# Side-chain preferences at a nanobody interface with a DED domain-containing protein

A helical glutamine is the most distinctive residue of the modelled binding site on a DED domain-containing protein from Bacilli. It lies among hydrophobic side chains and hydrogen-bonds to the backbone of a nanobody's CDR3 loop. Every binding outcome here, like every structure, comes from prediction rather than measurement.

Target sequence: MANLKRNMIELVTDVKEGELVTKKYLTPPFIPLTVVYTAIDLISEIEKENKASEKDLIDKLIDFVAKDLYKEQFSKDELINGLHAPDAIGVLQAQIMFIAQGQQSDETKKFLEKKN

Starting nanobody: QVQLQESGGGLVQAGGSLRLSCAASGTYSLLNERGWYRQAPGKQREWVAGISSGGSTLYADFVKGRFTISRDNAKNTVFLQMNSLKPEDTAVYYCNRVLFLLKVSVGPWGKGTQVTVSS

Folding the sequences together gives this model.
């Protein structure tokens, strides 16, 4: 097998003197099809459920990304505290899009280009 | 919970235009992305257009170029400008909260607003 597609997420770990301290994580080098099934089940659950709070929905996105996609390379708390709030929902969705459609984020493409 | 109300539907001749509104009321919402869907008699509800909190837009292939989704954050309202309407656009149109990139609706559906395009 050639190099497999990976995605990246960048989390803020600290703010020092007005500058962000971040850490970058890649999805595992191999992601089994079971992760896609988990994402499909999550999407179906979101569409069916009409009484869940918005927090519950966001928590489900958080759980999938931290646990199922990035395999606990960071905790749920590190994910929640590491995302810039105005961008957070979009970032979480982009991670799910990667699994569902194989679409790498622009940030991932730039990160992987630098590694060469 | 945010409450969404569709309005602006009606009867129009083919080639005509309508502007649909989706007004939000109630308490604040963490989910600021919105989408329009439609359902014709005997068909499944289908995605039409979506708008992110930052104003990015996505359209279904069949409506791209004829419809424009927009938002007025001061009025907490999202619009669907529908131009060059065709009889096949006849449907009940719904707005909902969405996960914009995933094209996934979130929450219960409202009553919608009827759009009827006569030939």

Numbering runs sequentially along each chain and follows no antibody scheme. The glutamine, target Gln93, bonds to the backbone of binder Phe100, Leu101 and Leu102, and to Glu33 in CDR1. Target Glu54 forms a salt bridge with binder Arg97 and hydrogen bonds with binder Ser29 and the backbone of Leu30 and Leu31. Meanwhile, CDR3 residues Leu99, Leu102, Val104 and Val106 cover a helical target surface that includes Ile46, Leu57, Ile96 and Met97. Each trial mutates the current lead, initially this starting nanobody.

## 1. L31I+E33D+S105P

Following L31I+E33D+S105P, the target is predicted to be bound about as well as by the current lead. Binder Ile31 keeps the backbone bond to target Glu54 and reaches Leu57, while binder Pro105 and Leu99 settle against target Glu47 and Leu61, respectively. The shorter Asp33, however, loses the hydrogen bond to target Gln93. Gains and losses may cancel, and the mutations are not carried forward.

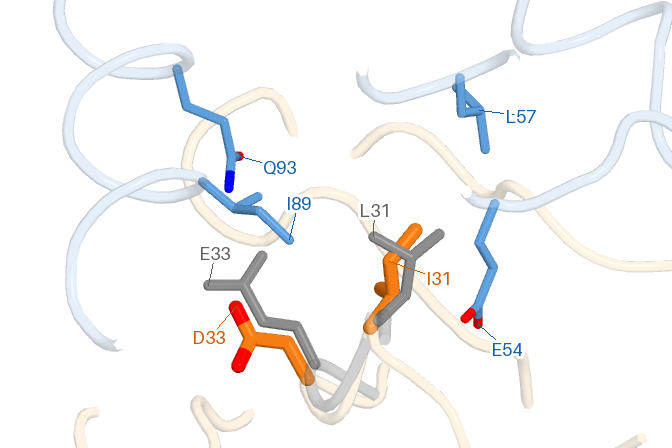
L31I and E33D beside target Glu54, Leu57 and Gln93, with old side chains gray, new ones orange and target residues blue. The close-ups each come from a single predicted structure, whose polar contacts are dashed; the text counts only contacts that most of the models share.

## 2. S29T+R97N+L102W

Within the binder, S29T+R97N+L102W greatly decreases predicted affinity. No reliable complex emerges, so only the former contacts offer clues. Neutral Asn97 cannot reproduce the salt bridge to target Glu54, and Trp102 may be too large for leucine's place beside target Ile96 and Met97. Neither effect can be separated from that of Thr29.

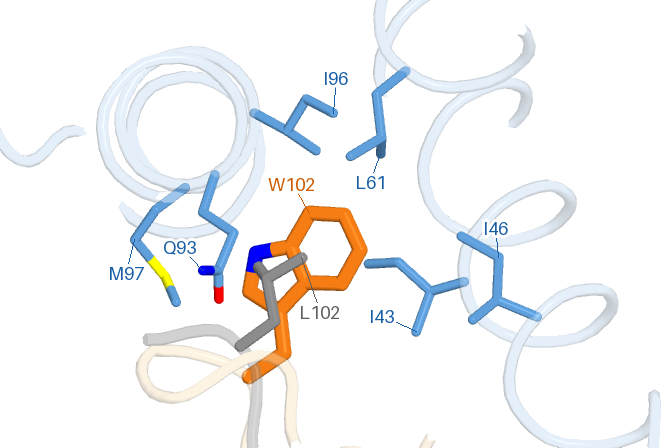
L102W among target Ile43, Ile46, Gln93, Ile96 and Met97.

## 3. L102H

Mutant L102H shows sharply diminished target binding in the prediction. Binder Leu102 rests against target Gln93, Ile96 and Met97, whereas the histidine variant cannot be placed with confidence. A polar imidazole probably suits this largely hydrophobic patch poorly.

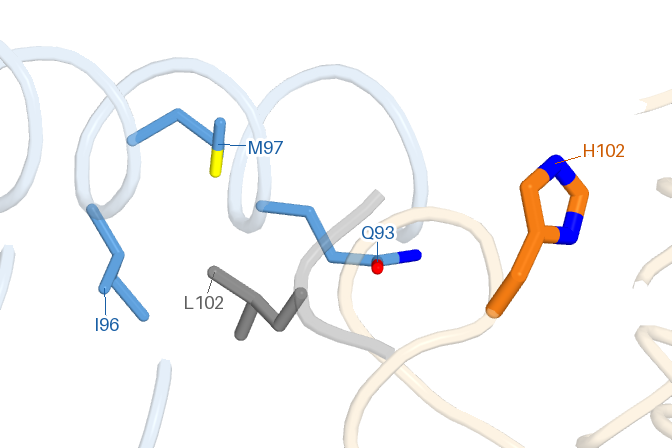
L102H superimposed on the earlier pose, near target Gln93, Ile96 and Met97.

## 4. V106P

After V106P, the target is expected to be bound better than by the current lead. Proline keeps valine's contact with target Leu57, and the neighbouring binder Gly107 gains a main-chain hydrogen bond to the backbone of Glu49, in a target loop. Binder Leu31 also reaches target Ile58, and binder Leu99 reaches target Leu61. Because proline restricts backbone rotation, it may hold CDR3 in a shape that fits the site. This variant becomes the current lead.

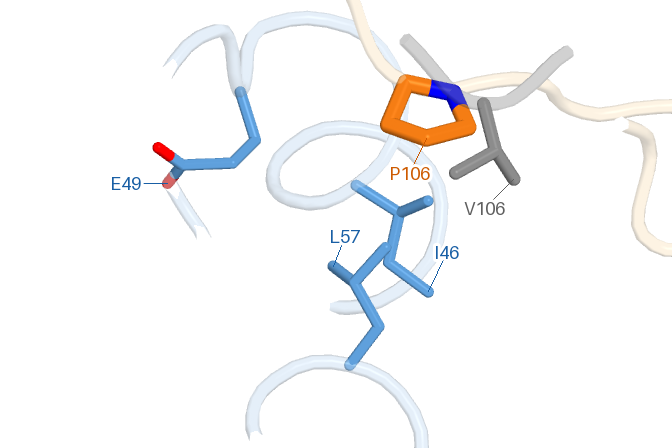
V106P with target Ile46, Glu49 and Leu57.

## 5. L102F

The L102F mutation decreases the binder's computed affinity. The ring extends to target Ile43 and Ile46, but its backbone bond to target Gln93 disappears, as does the bond from binder Gly107 to target Glu49. Binder Leu99 shifts from target Leu61 to Leu57. In this background, extra hydrophobic contact seems to come at the expense of backbone alignment, and Leu102 is retained.

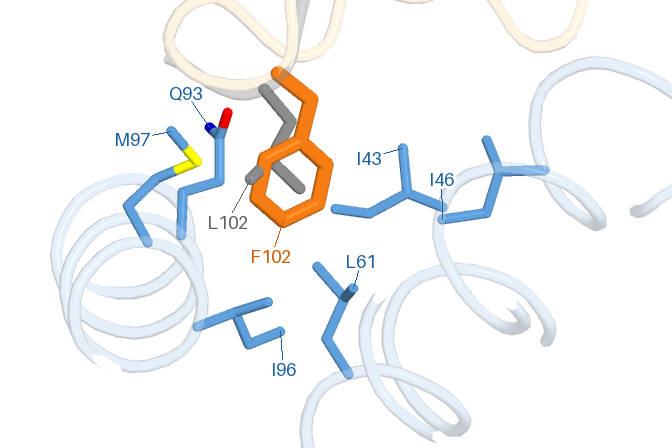
L102F among target Ile43, Ile46, Leu61, Gln93 and Met97.

## 6. F100Y+L101Y+V104D

In mutant F100Y+L101Y+V104D, modelled binding is greatly diminished, leaving no dependable structure. Binder Val104 lies against target Ile43, Ile46 and Glu47, so aspartate would put a negative charge beside both hydrocarbon and another acid. The tyrosines could also disturb the CDR3 backbone that bonds to target Gln93.

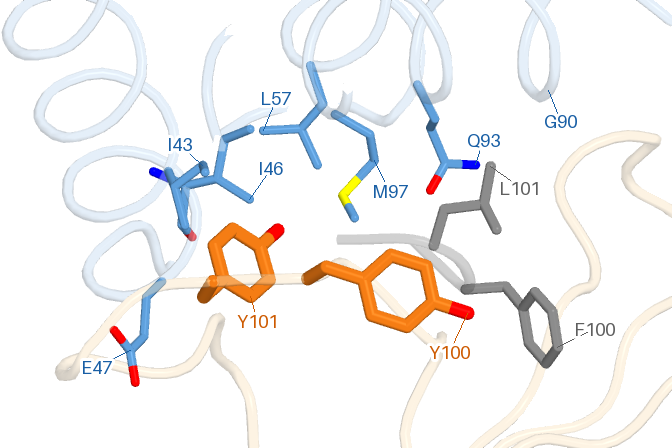
F100Y and L101Y overlaid on the earlier pose, with target Gly90, Gln93 and Met97.

## 7. L99H

With L99H, the target is predicted to be bound far worse than by the current lead. Binder Leu99 sits centrally, against target Ile46, Leu61 and Gln93. The variant's placement is uncertain, but burying histidine's polar nitrogens in this mostly nonpolar setting is a plausible cost.

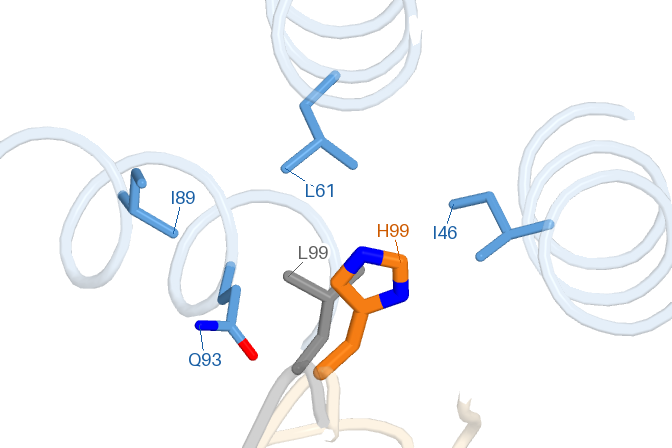
L99H laid onto the earlier pose, among target Ile46, Leu61, Ile89 and Gln93.

## 8. L30V+L31I+L102A

Introducing L30V+L31I+L102A strongly lowers predicted affinity, and the new contacts cannot be trusted. Alanine removes most of the side chain that meets target Ile96 and Met97, while Val30 shortens the one facing target Glu54 and Ile58. Since L31I is tolerated in the combination of trial 1, these truncations are the likelier causes.

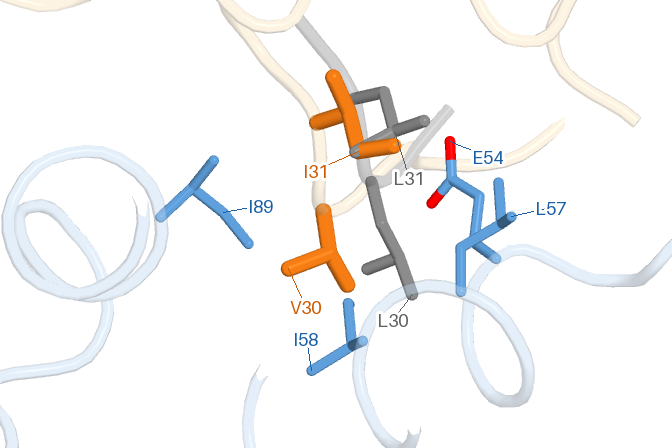
L30V and L31I near target Glu54, Leu57, Ile58 and Ile89.

## 9. L101N

For mutant L101N, computed binding is much diminished, with no convincing arrangement of the two chains. Binder Leu101 lies along target Gln93 and Ala94 while its backbone bonds to that glutamine. Asparagine offers the same backbone groups, which suggests that leucine's nonpolar side chain helps to seat this segment.

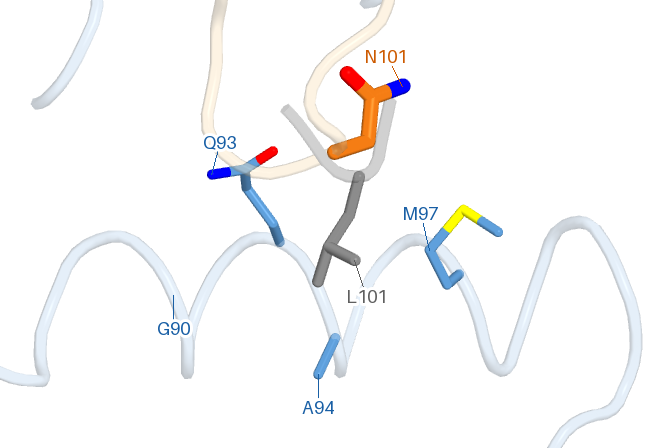
L101N on the earlier pose, beside target Gly90, Gln93, Ala94 and Met97.

## 10. S105H

Following S105H, the target is expected to be bound far more weakly than by the current lead. Binder Ser105 only grazes target Ile46 and Glu47, and the variant yields no reliable complex. The contacts do not explain so large a loss.

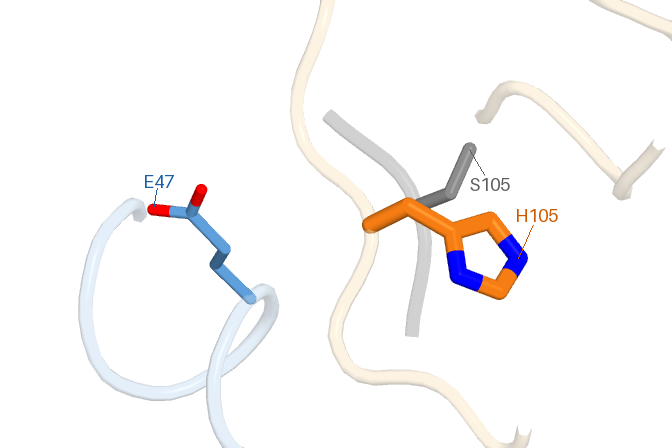
S105H superimposed on the earlier pose, next to target Glu47.

## 11. R97H+L102Y+G107L

Within the binder, R97H+L102Y+G107L severely reduces modelled affinity. The geometry is unresolved, and any of the mutations could contribute. Histidine, mostly uncharged, is a poor substitute in the salt bridge to target Glu54, and tyrosine brings a hydroxyl toward a nonpolar patch. Leucine may disfavor the conformation in which binder Gly107 bonds to target Glu49.

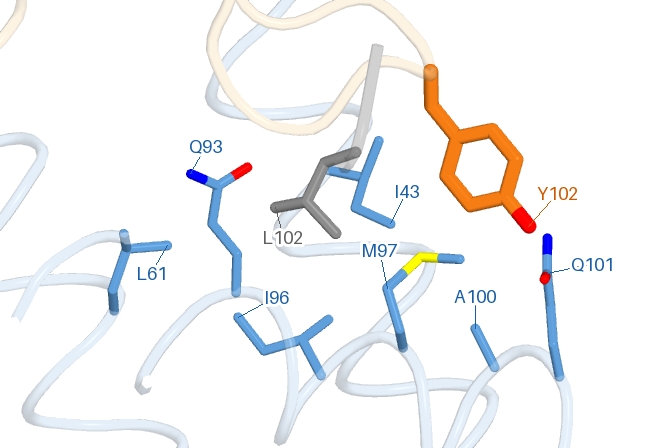
L102Y overlaid on the earlier pose, among target Ile43, Leu61, Ile96 and Met97.

## 12. L31Y

Mutant L31Y has greatly diminished predicted binding and no well-defined position on the target. In CDR1, Leu31 touches target Glu54 and Ile58 and bonds to the glutamate through its backbone. A long aromatic side chain may crowd a space that accommodates leucine or, in trial 1, isoleucine.

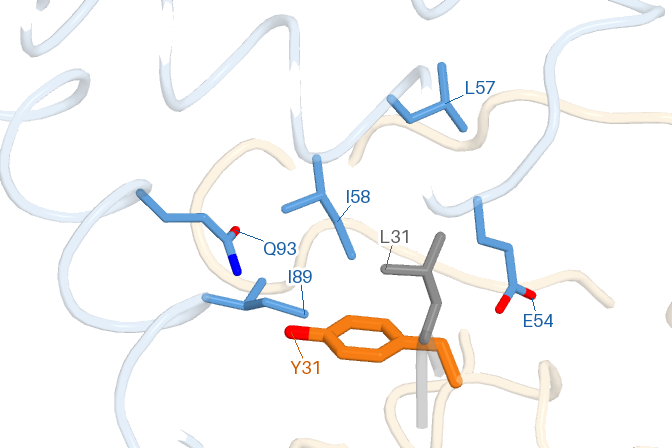
L31Y on the earlier pose, near target Glu54, Leu57, Ile58 and Ile89.

## 13. L31R+S105N+P106S

After L31R+S105N+P106S, the target is predicted to be bound much worse than by the current lead, and the interface becomes uncertain. Arg31 brings length and charge near target Ile58, with no evident benefit from nearby Glu54. Ser106 gives up both proline's rigidity and its nonpolar surface against target Leu57. The share due to Asn105 is unknown.

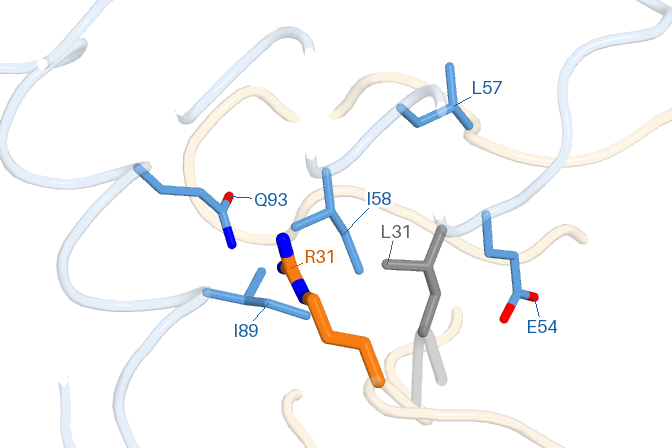
L31R laid onto the earlier pose, with target Glu54, Leu57 and Ile58.

## 14. S29K+E33L+L102S

The S29K+E33L+L102S combination sharply decreases expected affinity. No trustworthy structure results, but the mutations touch both polar and nonpolar parts of the interface. Lys29 and Leu33 replace the hydrogen-bond partners of target Glu54 and Gln93, respectively, and the small, polar Ser102 probably leaves target Ile96 and Met97 uncovered.

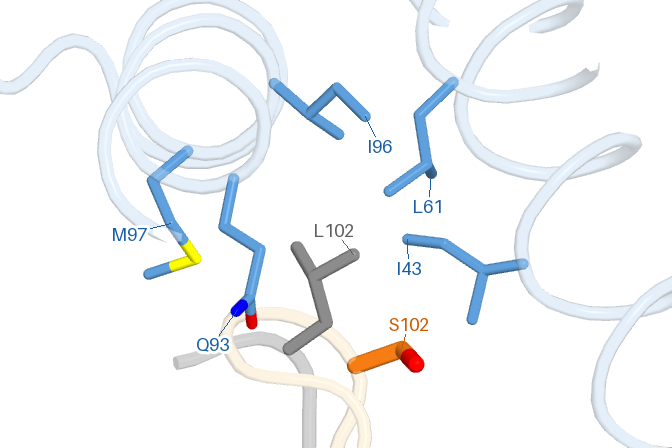
L102S on the earlier pose, among target Gln93, Ile96 and Met97.

## 15. L99F+L102F+S105A

In mutant L99F+L102F+S105A, predicted target binding is enhanced. Binder Phe99 keeps its contacts with target Ile46, Leu61 and Gln93 and adds Leu57 and Ile89. Binder Phe102 adds target Ile43, Ile46 and Leu61, this time preserving the backbone bond to Gln93, while Ala105 remains peripheral. Elsewhere, binder Leu30, Arg97 and Pro106 gain close contact with target Lys55, Glu54 and Ile46, respectively, although binder Leu31 loses target Ile58.

Because L102F alone is unfavorable, its effect appears to depend on the accompanying mutations. The two rings may fill the surface between the helices together, but a contribution from Ala105 cannot be excluded. All three mutations pass into the current lead.

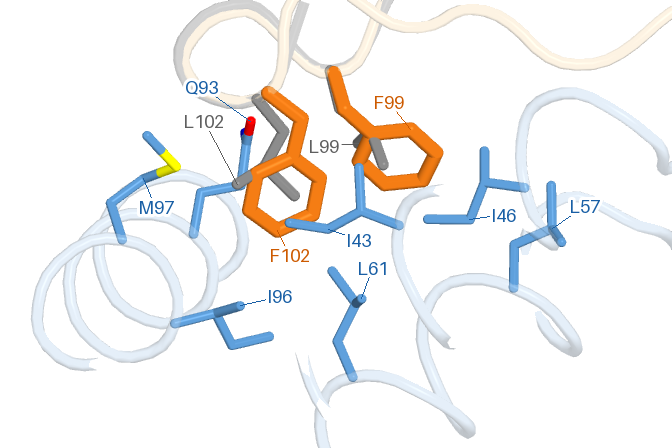
L99F and L102F among target Ile43, Ile46, Leu57, Leu61 and Gln93.

## 16. S29N

With S29N, the target is expected to be bound far less well than by the current lead. Binder Ser29 hydrogen-bonds to target Glu54, and the variant cannot be positioned reliably. Asparagine can also donate hydrogen bonds, so the loss suggests that serine's small size and geometry matter.

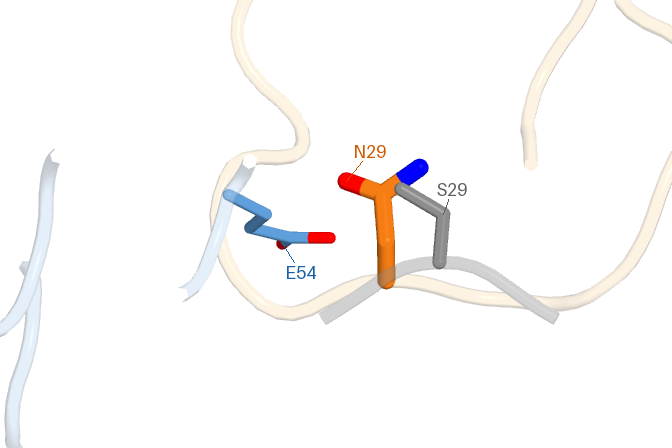
S29N beside target Glu54.

## 17. L31G+F102Y+V104A

Introducing L31G+F102Y+V104A greatly lowers computed affinity and leaves the binding mode in doubt. Gly31 removes the side chain lying against target Glu54, and Ala104 offers less surface to target Ile43, Ile46 and Glu47. The hydroxyl of Tyr102 may also be costly to bury, though the trial isolates none of these effects.

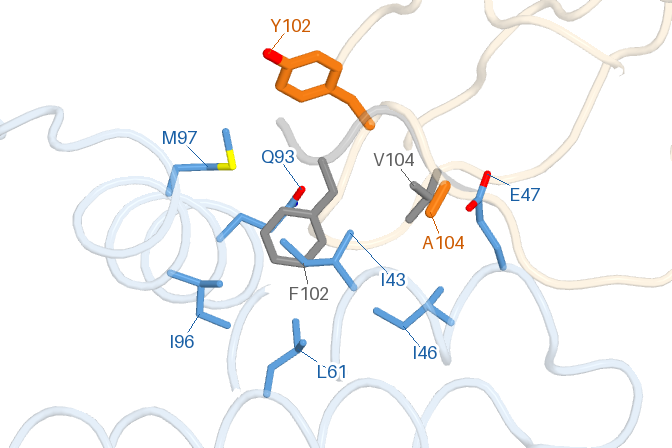
F102Y and V104A overlaid on the earlier pose, near target Ile43, Ile46, Glu47 and Ile96.

## 18. S29N+L30I+L31H

Mutant S29N+L30I+L31H shows severely diminished binding in the prediction, without a credible complex. All the mutations fall in the CDR1 segment that holds target Glu54. S29N alone already produces a large loss, so the result says little about Ile30 or His31.

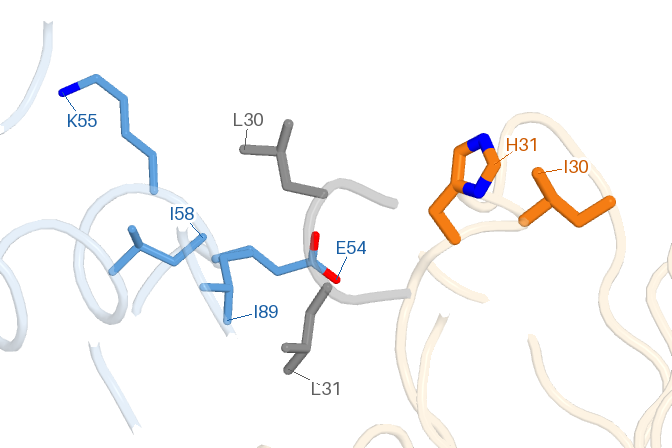
L30I and L31H superimposed on the earlier pose, with target Glu54, Lys55 and Ile58.

## What the predictions favor

The best design overall is that of trial 15, which carries L99F+L102F+S105A+V106P relative to the start. It is predicted to bind far better than the starting nanobody, and its interface is modelled with confidence.

Final nanobody: QVQLQESGGGLVQAGGSLRLSCAASGTYSLLNERGWYRQAPGKQREWVAGISSGGSTLYADFVKGRFTISRDNAKNTVFLQMNSLKPEDTAVYYCNRVFFLFKVAPGPWGKGTQVTVSS

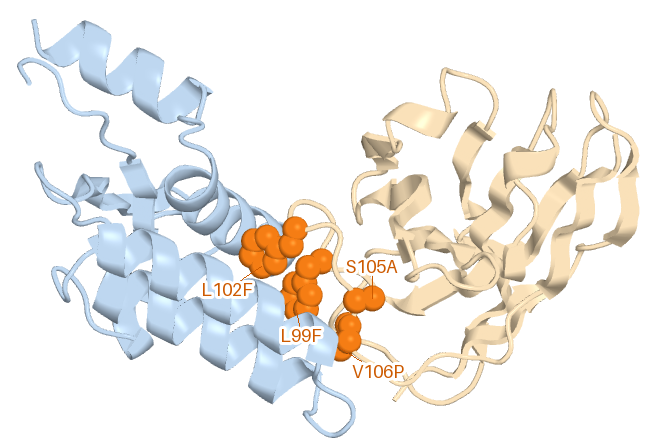
The whole final complex, with the target pale blue, the binder pale orange and the side chains that differ from the start as orange spheres.

The predictions favor a binder that covers the target's hydrophobic helical surface while keeping its hydrogen bonds to target Glu54 and Gln93. Around Glu54, this means a small serine at binder position 29, aliphatic residues at 30 and 31, and a positively charged Arg97, although positions 30 and 97 are changed only in combinations. Target Gln93 is held by binder Glu33 and the backbone of positions 100 to 102.

Binder positions 99, 101, 102 and 104 supply much of the hydrophobic cover. Phenylalanines at 99 and 102 fare best together, alongside Ala105, with leucine retained at 101 and valine at 104. Proline at 106 is the only mutation that improves predicted binding on its own, apparently by helping binder Gly107 meet the backbone of target Glu49.

The predictions disfavor polar replacements at binder positions 99, 101 and 102, as well as asparagine at 29, tyrosine at 31 and histidine at 105. They also disfavor added bulk that comes with a loss of backbone hydrogen bonds, so larger hydrophobic side chains appear useful only where those bonds survive.